Q: How does a small helical protein grip a site where two tryptophans lie beside a loop, amid many charged side chains? The target is a DUF3263 domain-containing protein from Actinomycetes, and the binder is a 66-residue minibinder.

Target sequence: MSQVMHETDRAGVLSERDAAILDFEKSWWTARVSKEQEIRDRFGLSSARYYQILNALIDRPEALEHDPLLVKRLRRLREQRHRDRSAHRLAR

Starting binder: GITLKEVLQEVWNMQDKAIEAPKPERPEMKRRIKRYVRRVLRANPELKEQLEIIDSKIDEWFKELQ

This is the structural model for those sequences.
């Protein structure tokens, strides 16, 4: 029952949550509380789970179509973090 | 006067430069962005609360960049 894909999750369309996550990546800048607290309040997610979802989301063509400049910026941030973390992780 | 949208657009432009900068330069890039926001605050004291929020978000963003 809870595993049924809704029509909003089919190819070419972002789910309501996915669209809200992309929009939130811009709107958190004016929120009175921290990004982590907003993530918990709006999405019921831990930071770790939120970023796992966000990382998968920004690779989707639908996300790029939704907000190209945002998605390209988020991809650049991920690449920079990956370079930093790969060096550290390999040295452990 | 200047709007919050315009301030955020300029902050984001400066952030794009920080993403491409070498890691040791990030503290100076952060200081430049915060200096810009402080300058706008002085010229637009009616936006003080909103600009202080943006100022704290710059700190959060640079932590995420690391």

A: It has to cover the nonpolar rings while accommodating the polar groups around them. At the start, binder helices 1 and 3 meet the target's W29, helix 3 also lies against W28 and the loop from A31 to S34, and helix 2 reaches D84. All structures and effects here are computed, not measured, and come from a model that predicts the complex and scores its interface. Each design modifies the best so far, called the baseline.

Q: What does K57E, in binder helix 3, do?

A: It gives a far poorer predicted binder. K57 lies against the target's W28 and W29 and hydrogen bonds to the backbone of W28, A31 and V33. With glutamate, the binder cannot be placed reliably. A carboxylate cannot donate hydrogen bonds to backbone carbonyls, which probably explains the loss.

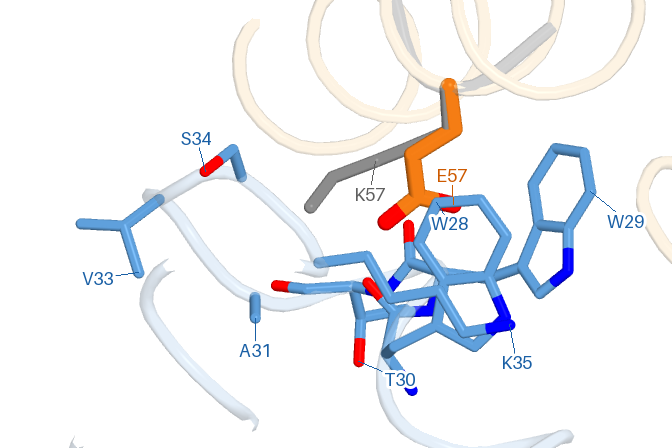
K57E overlaid on the earlier pose near target W28, W29, A31 and V33, with the old side chain gray, the new one orange and target residues blue. Only one of the repeated predictions is pictured each time, with dashes for its possible hydrogen bonds; some don't hold up in repeat predictions, and the text doesn't count them.

Q: What about Q9E+W12F, in helix 1?

A: The pair is predicted to bind better and becomes the baseline. Position 9 has no stable target contact either way. W12 touches the target's K26 and R73, whereas F12 touches W29 and R73, and binder D16 loses its salt bridge to R73. The smaller ring may fit better against W29, but neither substitution can be credited alone.

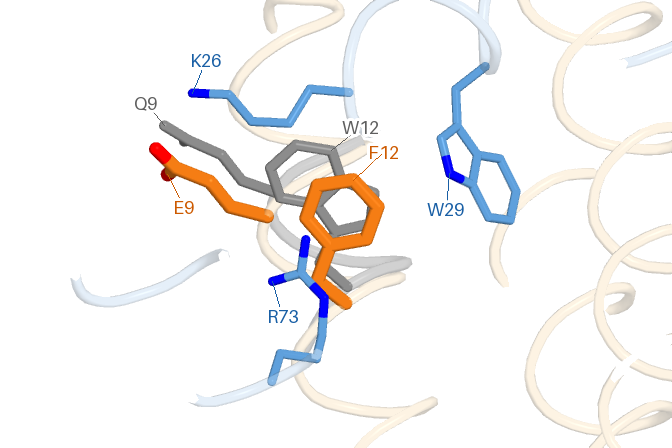
W12F and Q9E, with target K26, W29 and R73.

Q: And E64M, near the end of helix 3?

A: It is expected to help, and it is carried forward. Although E64 forms salt bridges in the starting design, in the baseline it has just a backbone hydrogen bond to target R81. Methionine keeps that bond and adds packing against W28 and K35, suggesting that a flexible nonpolar chain suits the ring and the lysine's hydrocarbon stem.

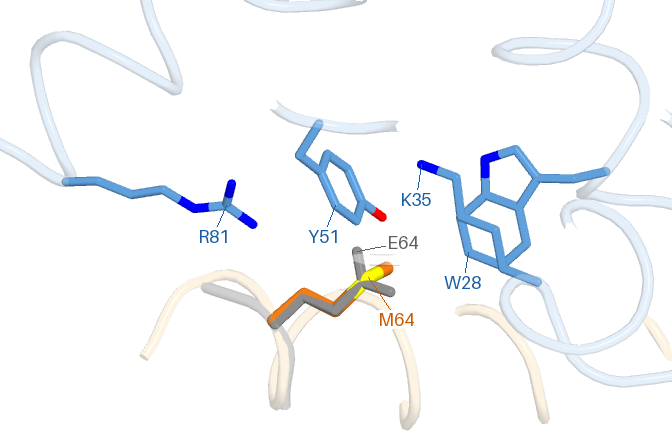
E64M among target W28, K35, Y51 and R81.

Q: How does K57R+E60D fare?

A: It is predicted to bind far worse, although both charges are conserved. R57 keeps the lysine's contacts, and binder I54 gains one with target T30. But where E60 rests against the target's W28 and S34 and hydrogen bonds to the K35 backbone, D60 only grazes W28. Aspartate may be too short, though this design cannot separate the two effects.

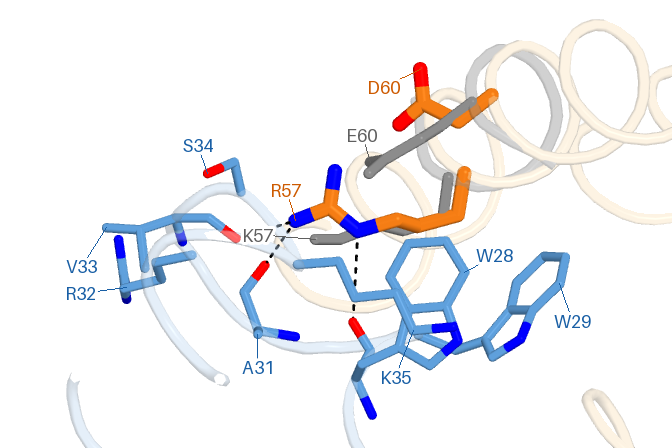
K57R+E60D beside target W28, W29 and the stretch from A31 to K35.

Q: What happens with D55S+M64E, also in helix 3?

A: The result is a much poorer predicted binder. Position 55 makes no lasting target contact with either side chain. Glutamate at 64 gives up the packing on target W28 and K35 and the bond to R81, merely brushing Y51 and R81. That agrees with the earlier preference for methionine, although D55S may contribute.

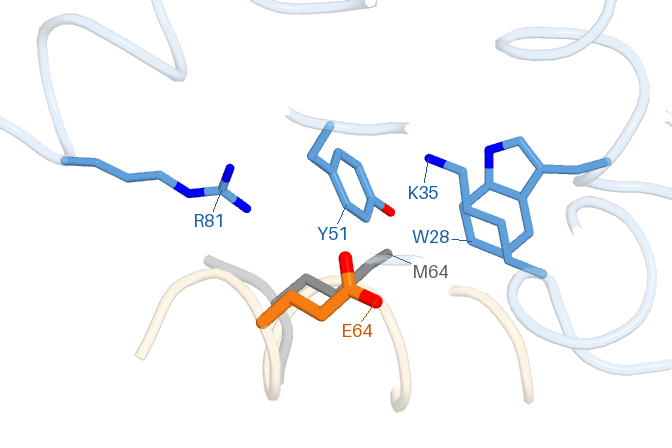
M64E with target W28, K35, Y51 and R81.

Q: Back in helix 1, what does F12Y+I19N do?

A: It is expected to hurt greatly. Y12 retains the contacts with target W29 and R73. I19 lies against R76, L77 and Q80, while N19 loses R76 and adds a backbone hydrogen bond to Q80. Binder D16 also leaves target R73, and binder M64 loses its bond to R81. A polar amide may suit the L77 surface poorly, but the tyrosine hydroxyl could share the blame.

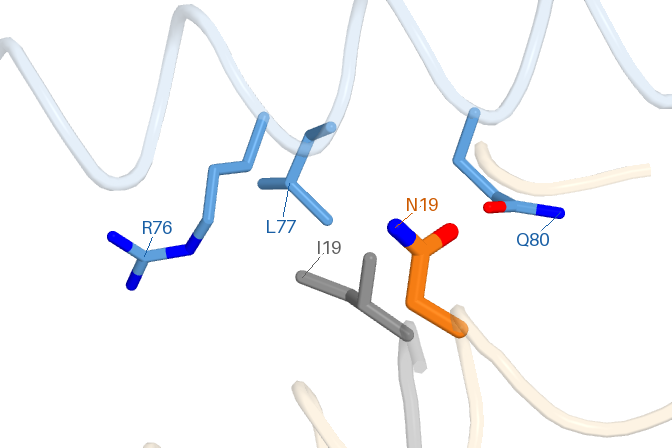
I19N next to target R76, L77 and Q80.

Q: And F12Q alone?

A: This design is predicted to bind worse. Glutamine still reaches the target's R73 but no longer W29, and binder D16 loses its packing on R73. The likely lesson is that an aromatic ring here covers the tryptophan in a way that a slender polar chain cannot.

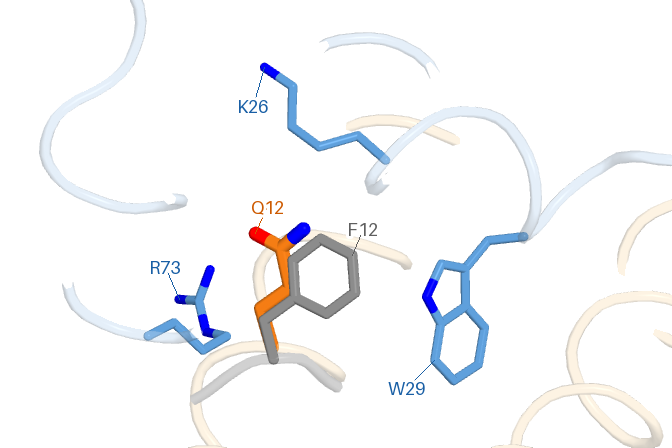
F12Q with target K26, W29 and R73.

Q: What about N13D, one position along?

A: Predicted binding is essentially unchanged, and the baseline stays. Neither side chain engages the target consistently, which may be why the added negative charge matters so little.

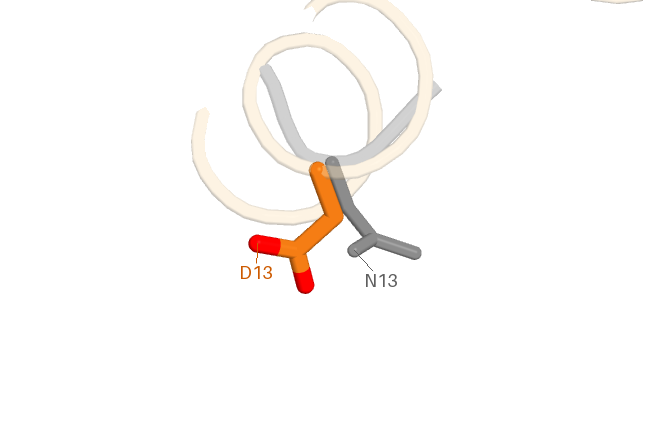
N13D, with no target residue near enough to draw.

Q: What does K57W do?

A: It makes a far poorer predicted binder, with no dependable placement on the target. Tryptophan might seem a natural partner for the target's W28 and W29, but its rigid bulk probably cannot reproduce the lysine's hydrogen bonds to the backbone of W28, A31 and V33.

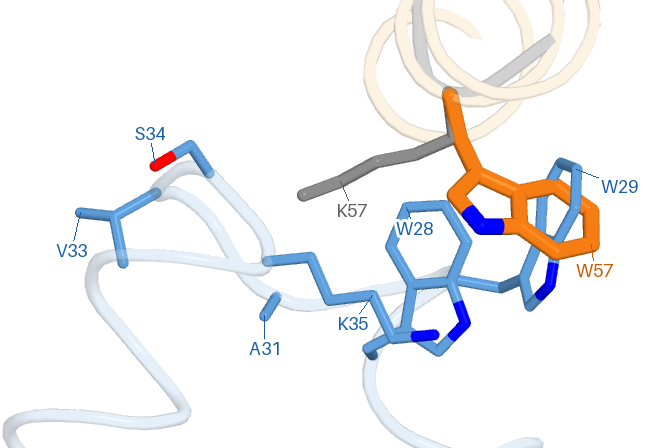
K57W superposed on the earlier pose, with target W28, W29, A31 and V33.

Q: And K57R by itself?

A: It is predicted to bind much worse. Arginine keeps the same target partners as lysine, so the local contacts do not explain this. Elsewhere, binder F12, I54 and L65 gain contacts with target K26, T30 and Q80, respectively, while binder E60 loses its bond to the K35 backbone and M64 leaves W28. Perhaps the larger charged group shifts helix 3. Evidently K57R does not need E60D to incur a large penalty.

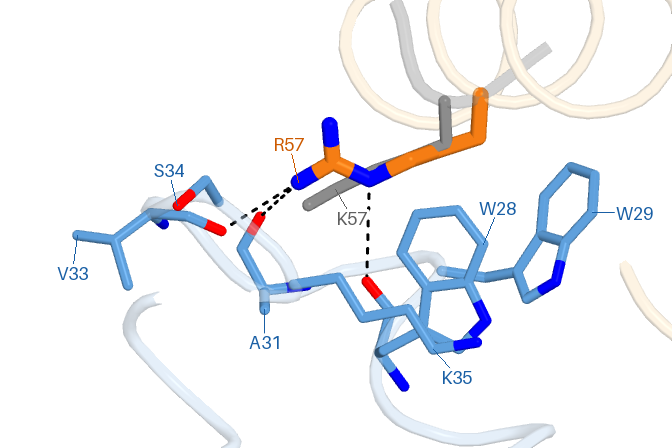
K57R beside target W28, W29, A31, V33 and K35.

Q: How does Q15N, in helix 1, turn out?

A: It is a better predicted binder and becomes the baseline. Q15 rests against the target's W29, whereas the shorter asparagine hardly reaches it. The contacts offer no clear reason for the gain.

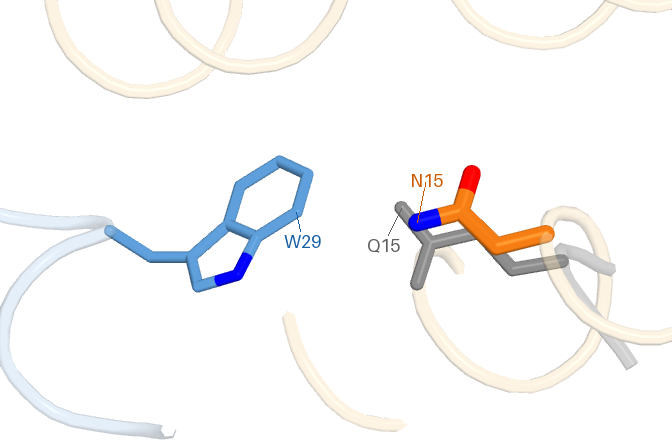
Q15N near target W29.

Q: What is the effect of I53E+M64Q?

A: Together they are expected to hurt badly. In helix 3, I53 contacts the target's T30 and R32, while E53 keeps only R32, without forming a salt bridge. Q64 exchanges the methionine's contacts with W28, K35 and R81 for a hydrogen bond to Y51. Lost nonpolar packing at either position could be responsible.

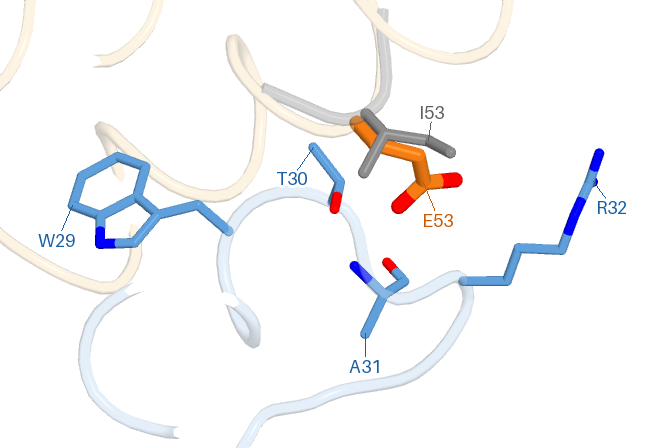
I53E with target W29, T30, A31 and R32.

Q: In helix 2, what about K23E+R26E?

A: That design is predicted to bind far worse. K23 just reaches the target's D84 and R26 forms a salt bridge with it, but neither glutamate holds a target contact. Binder W61 gains packing on target L77, while binder V11 and D16 lose theirs on W29 and R73. Reversing both charges plausibly turns attraction to D84 into repulsion.

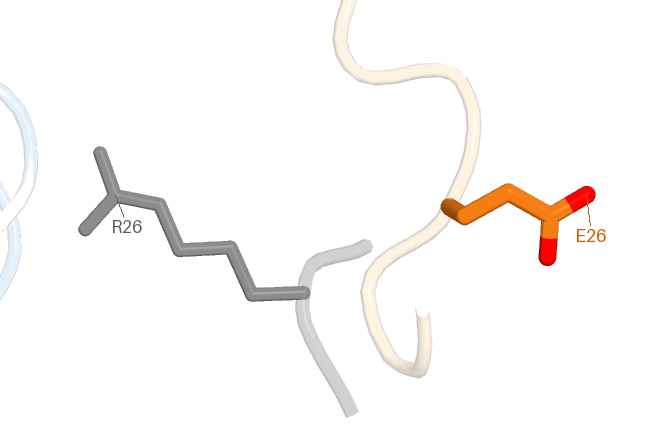
R26E, with the old binder overlaid on the new pose and no target residue close enough to draw.

Q: What does V11K do?

A: It yields a much poorer predicted binder. V11, in helix 1, sits against the target's W29, and with lysine there is no trustworthy model of the complex. The probable cost is putting a long, charged chain into the nonpolar cluster around that ring.

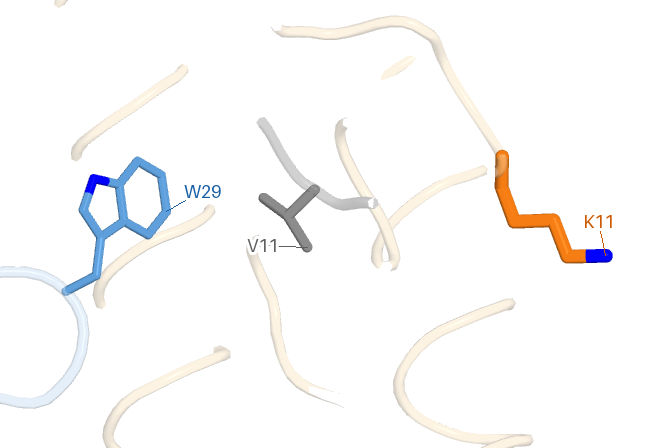
V11K placed on the earlier pose beside target W29.

Q: And E60Q+M64K?

A: The pair is expected to hurt. Q60 loses the contact with target S34 and the bond to the K35 backbone, and only skims W28. K64 trades the methionine's contacts for a salt bridge to target E36. Binder I54 gains W29, but binder W61 loses W28. The new salt bridge apparently does not make up for the looser hold around W28.

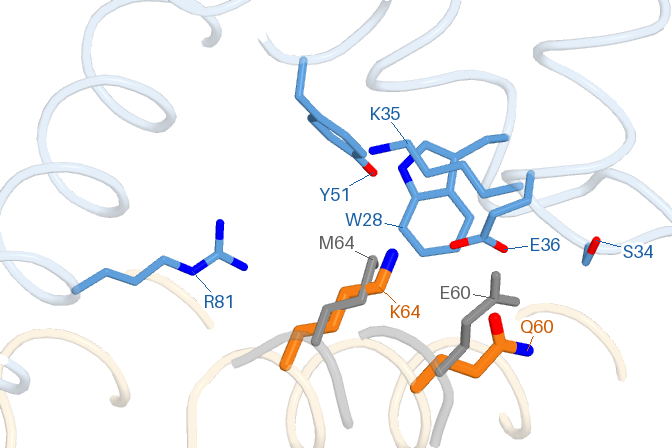
M64K and E60Q with target W28, S34, K35 and E36.

Q: How does V11I compare with the baseline?

A: It is predicted to bind about equally well, and valine is retained. Both side chains contact the target's W29. The position seems to have room for a slightly larger nonpolar group without benefiting from it.

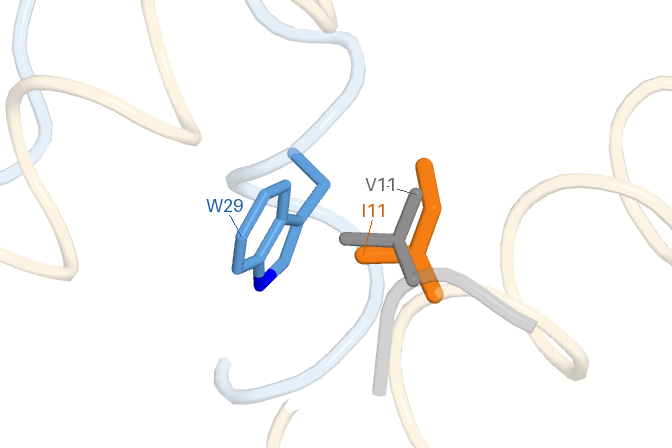
V11I next to target W29.

Q: What happens with K57M?

A: It is predicted to bind far worse, and no reliable bound arrangement emerges. Methionine resembles the lysine's flexible stem but lacks its ammonium group. This suggests that a nonpolar chain beside the target's W28 and W29 is insufficient without the charged tip that bonds to the backbone.

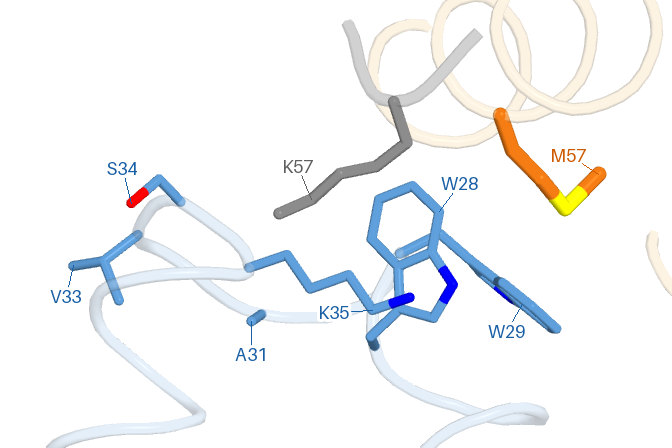
K57M overlaid on the earlier pose, with target W28, W29, A31 and V33.

Q: And K23R?

A: It is expected to make little difference, so the baseline stands. Like lysine, arginine only brushes the target's D84, and it adds a similarly faint contact with H88. Binder M64 loses its backbone bond to target R81 with no evident penalty.

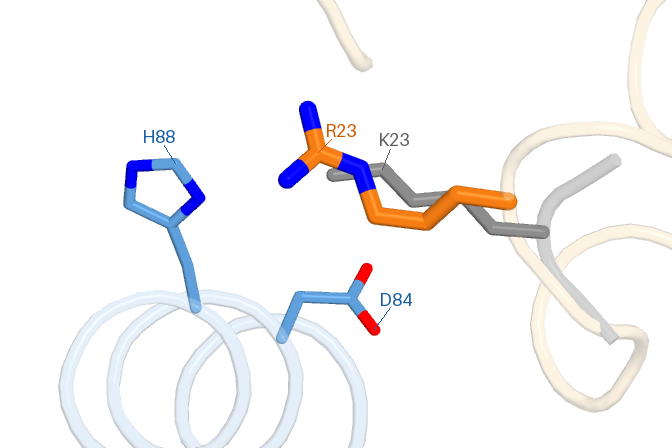
K23R near target D84 and H88.

Q: Which design is best overall?

A: The one carrying Q9E+W12F+Q15N+E64M, a far better predicted binder than the start, with a confidently modelled interface.

Final binder: GITLKEVLEEVFNMNDKAIEAPKPERPEMKRRIKRYVRRVLRANPELKEQLEIIDSKIDEWFKMLQ

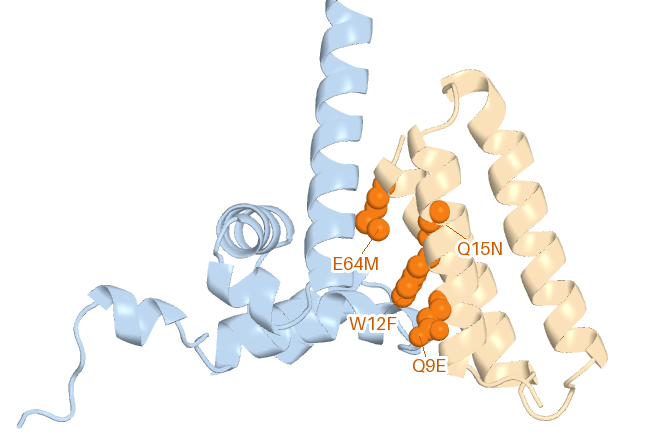
The whole final complex, with the target pale blue, the binder pale orange and the side chains changed from the start as orange spheres.

Q: What, then, does this target want from a binder?

A: The predictions favor nonpolar cover for its two tryptophans, together with precisely placed hydrogen bonds to the nearby backbone. Lysine at binder position 57 supplies both, and glutamate, tryptophan, methionine and even arginine are all strongly disfavored there. Binder L8, V11, F12, I58 and W61 surround target W29, while E60, W61 and M64 lie against W28. Position 11 accepts valine or isoleucine but not lysine, 12 prefers phenylalanine to glutamine, and 64 prefers methionine to glutamate. Asparagine is favored over glutamine at 15, for unclear reasons.

Evidence from paired substitutions is less certain, but supports keeping binder E60 for the target's K35 backbone, I19 for L77, I53 for T30 and a positive R26 for D84. Binder D16 forms salt bridges with target R73 and R76 in the final model, as E49 does with R32, though neither is varied, and nor are L8, I58 and W61. Overall, the predictions favor keeping acidic residues away from D84 and avoiding polar replacements for the nonpolar side chains that cover the site, even when a new hydrogen bond or salt bridge appears.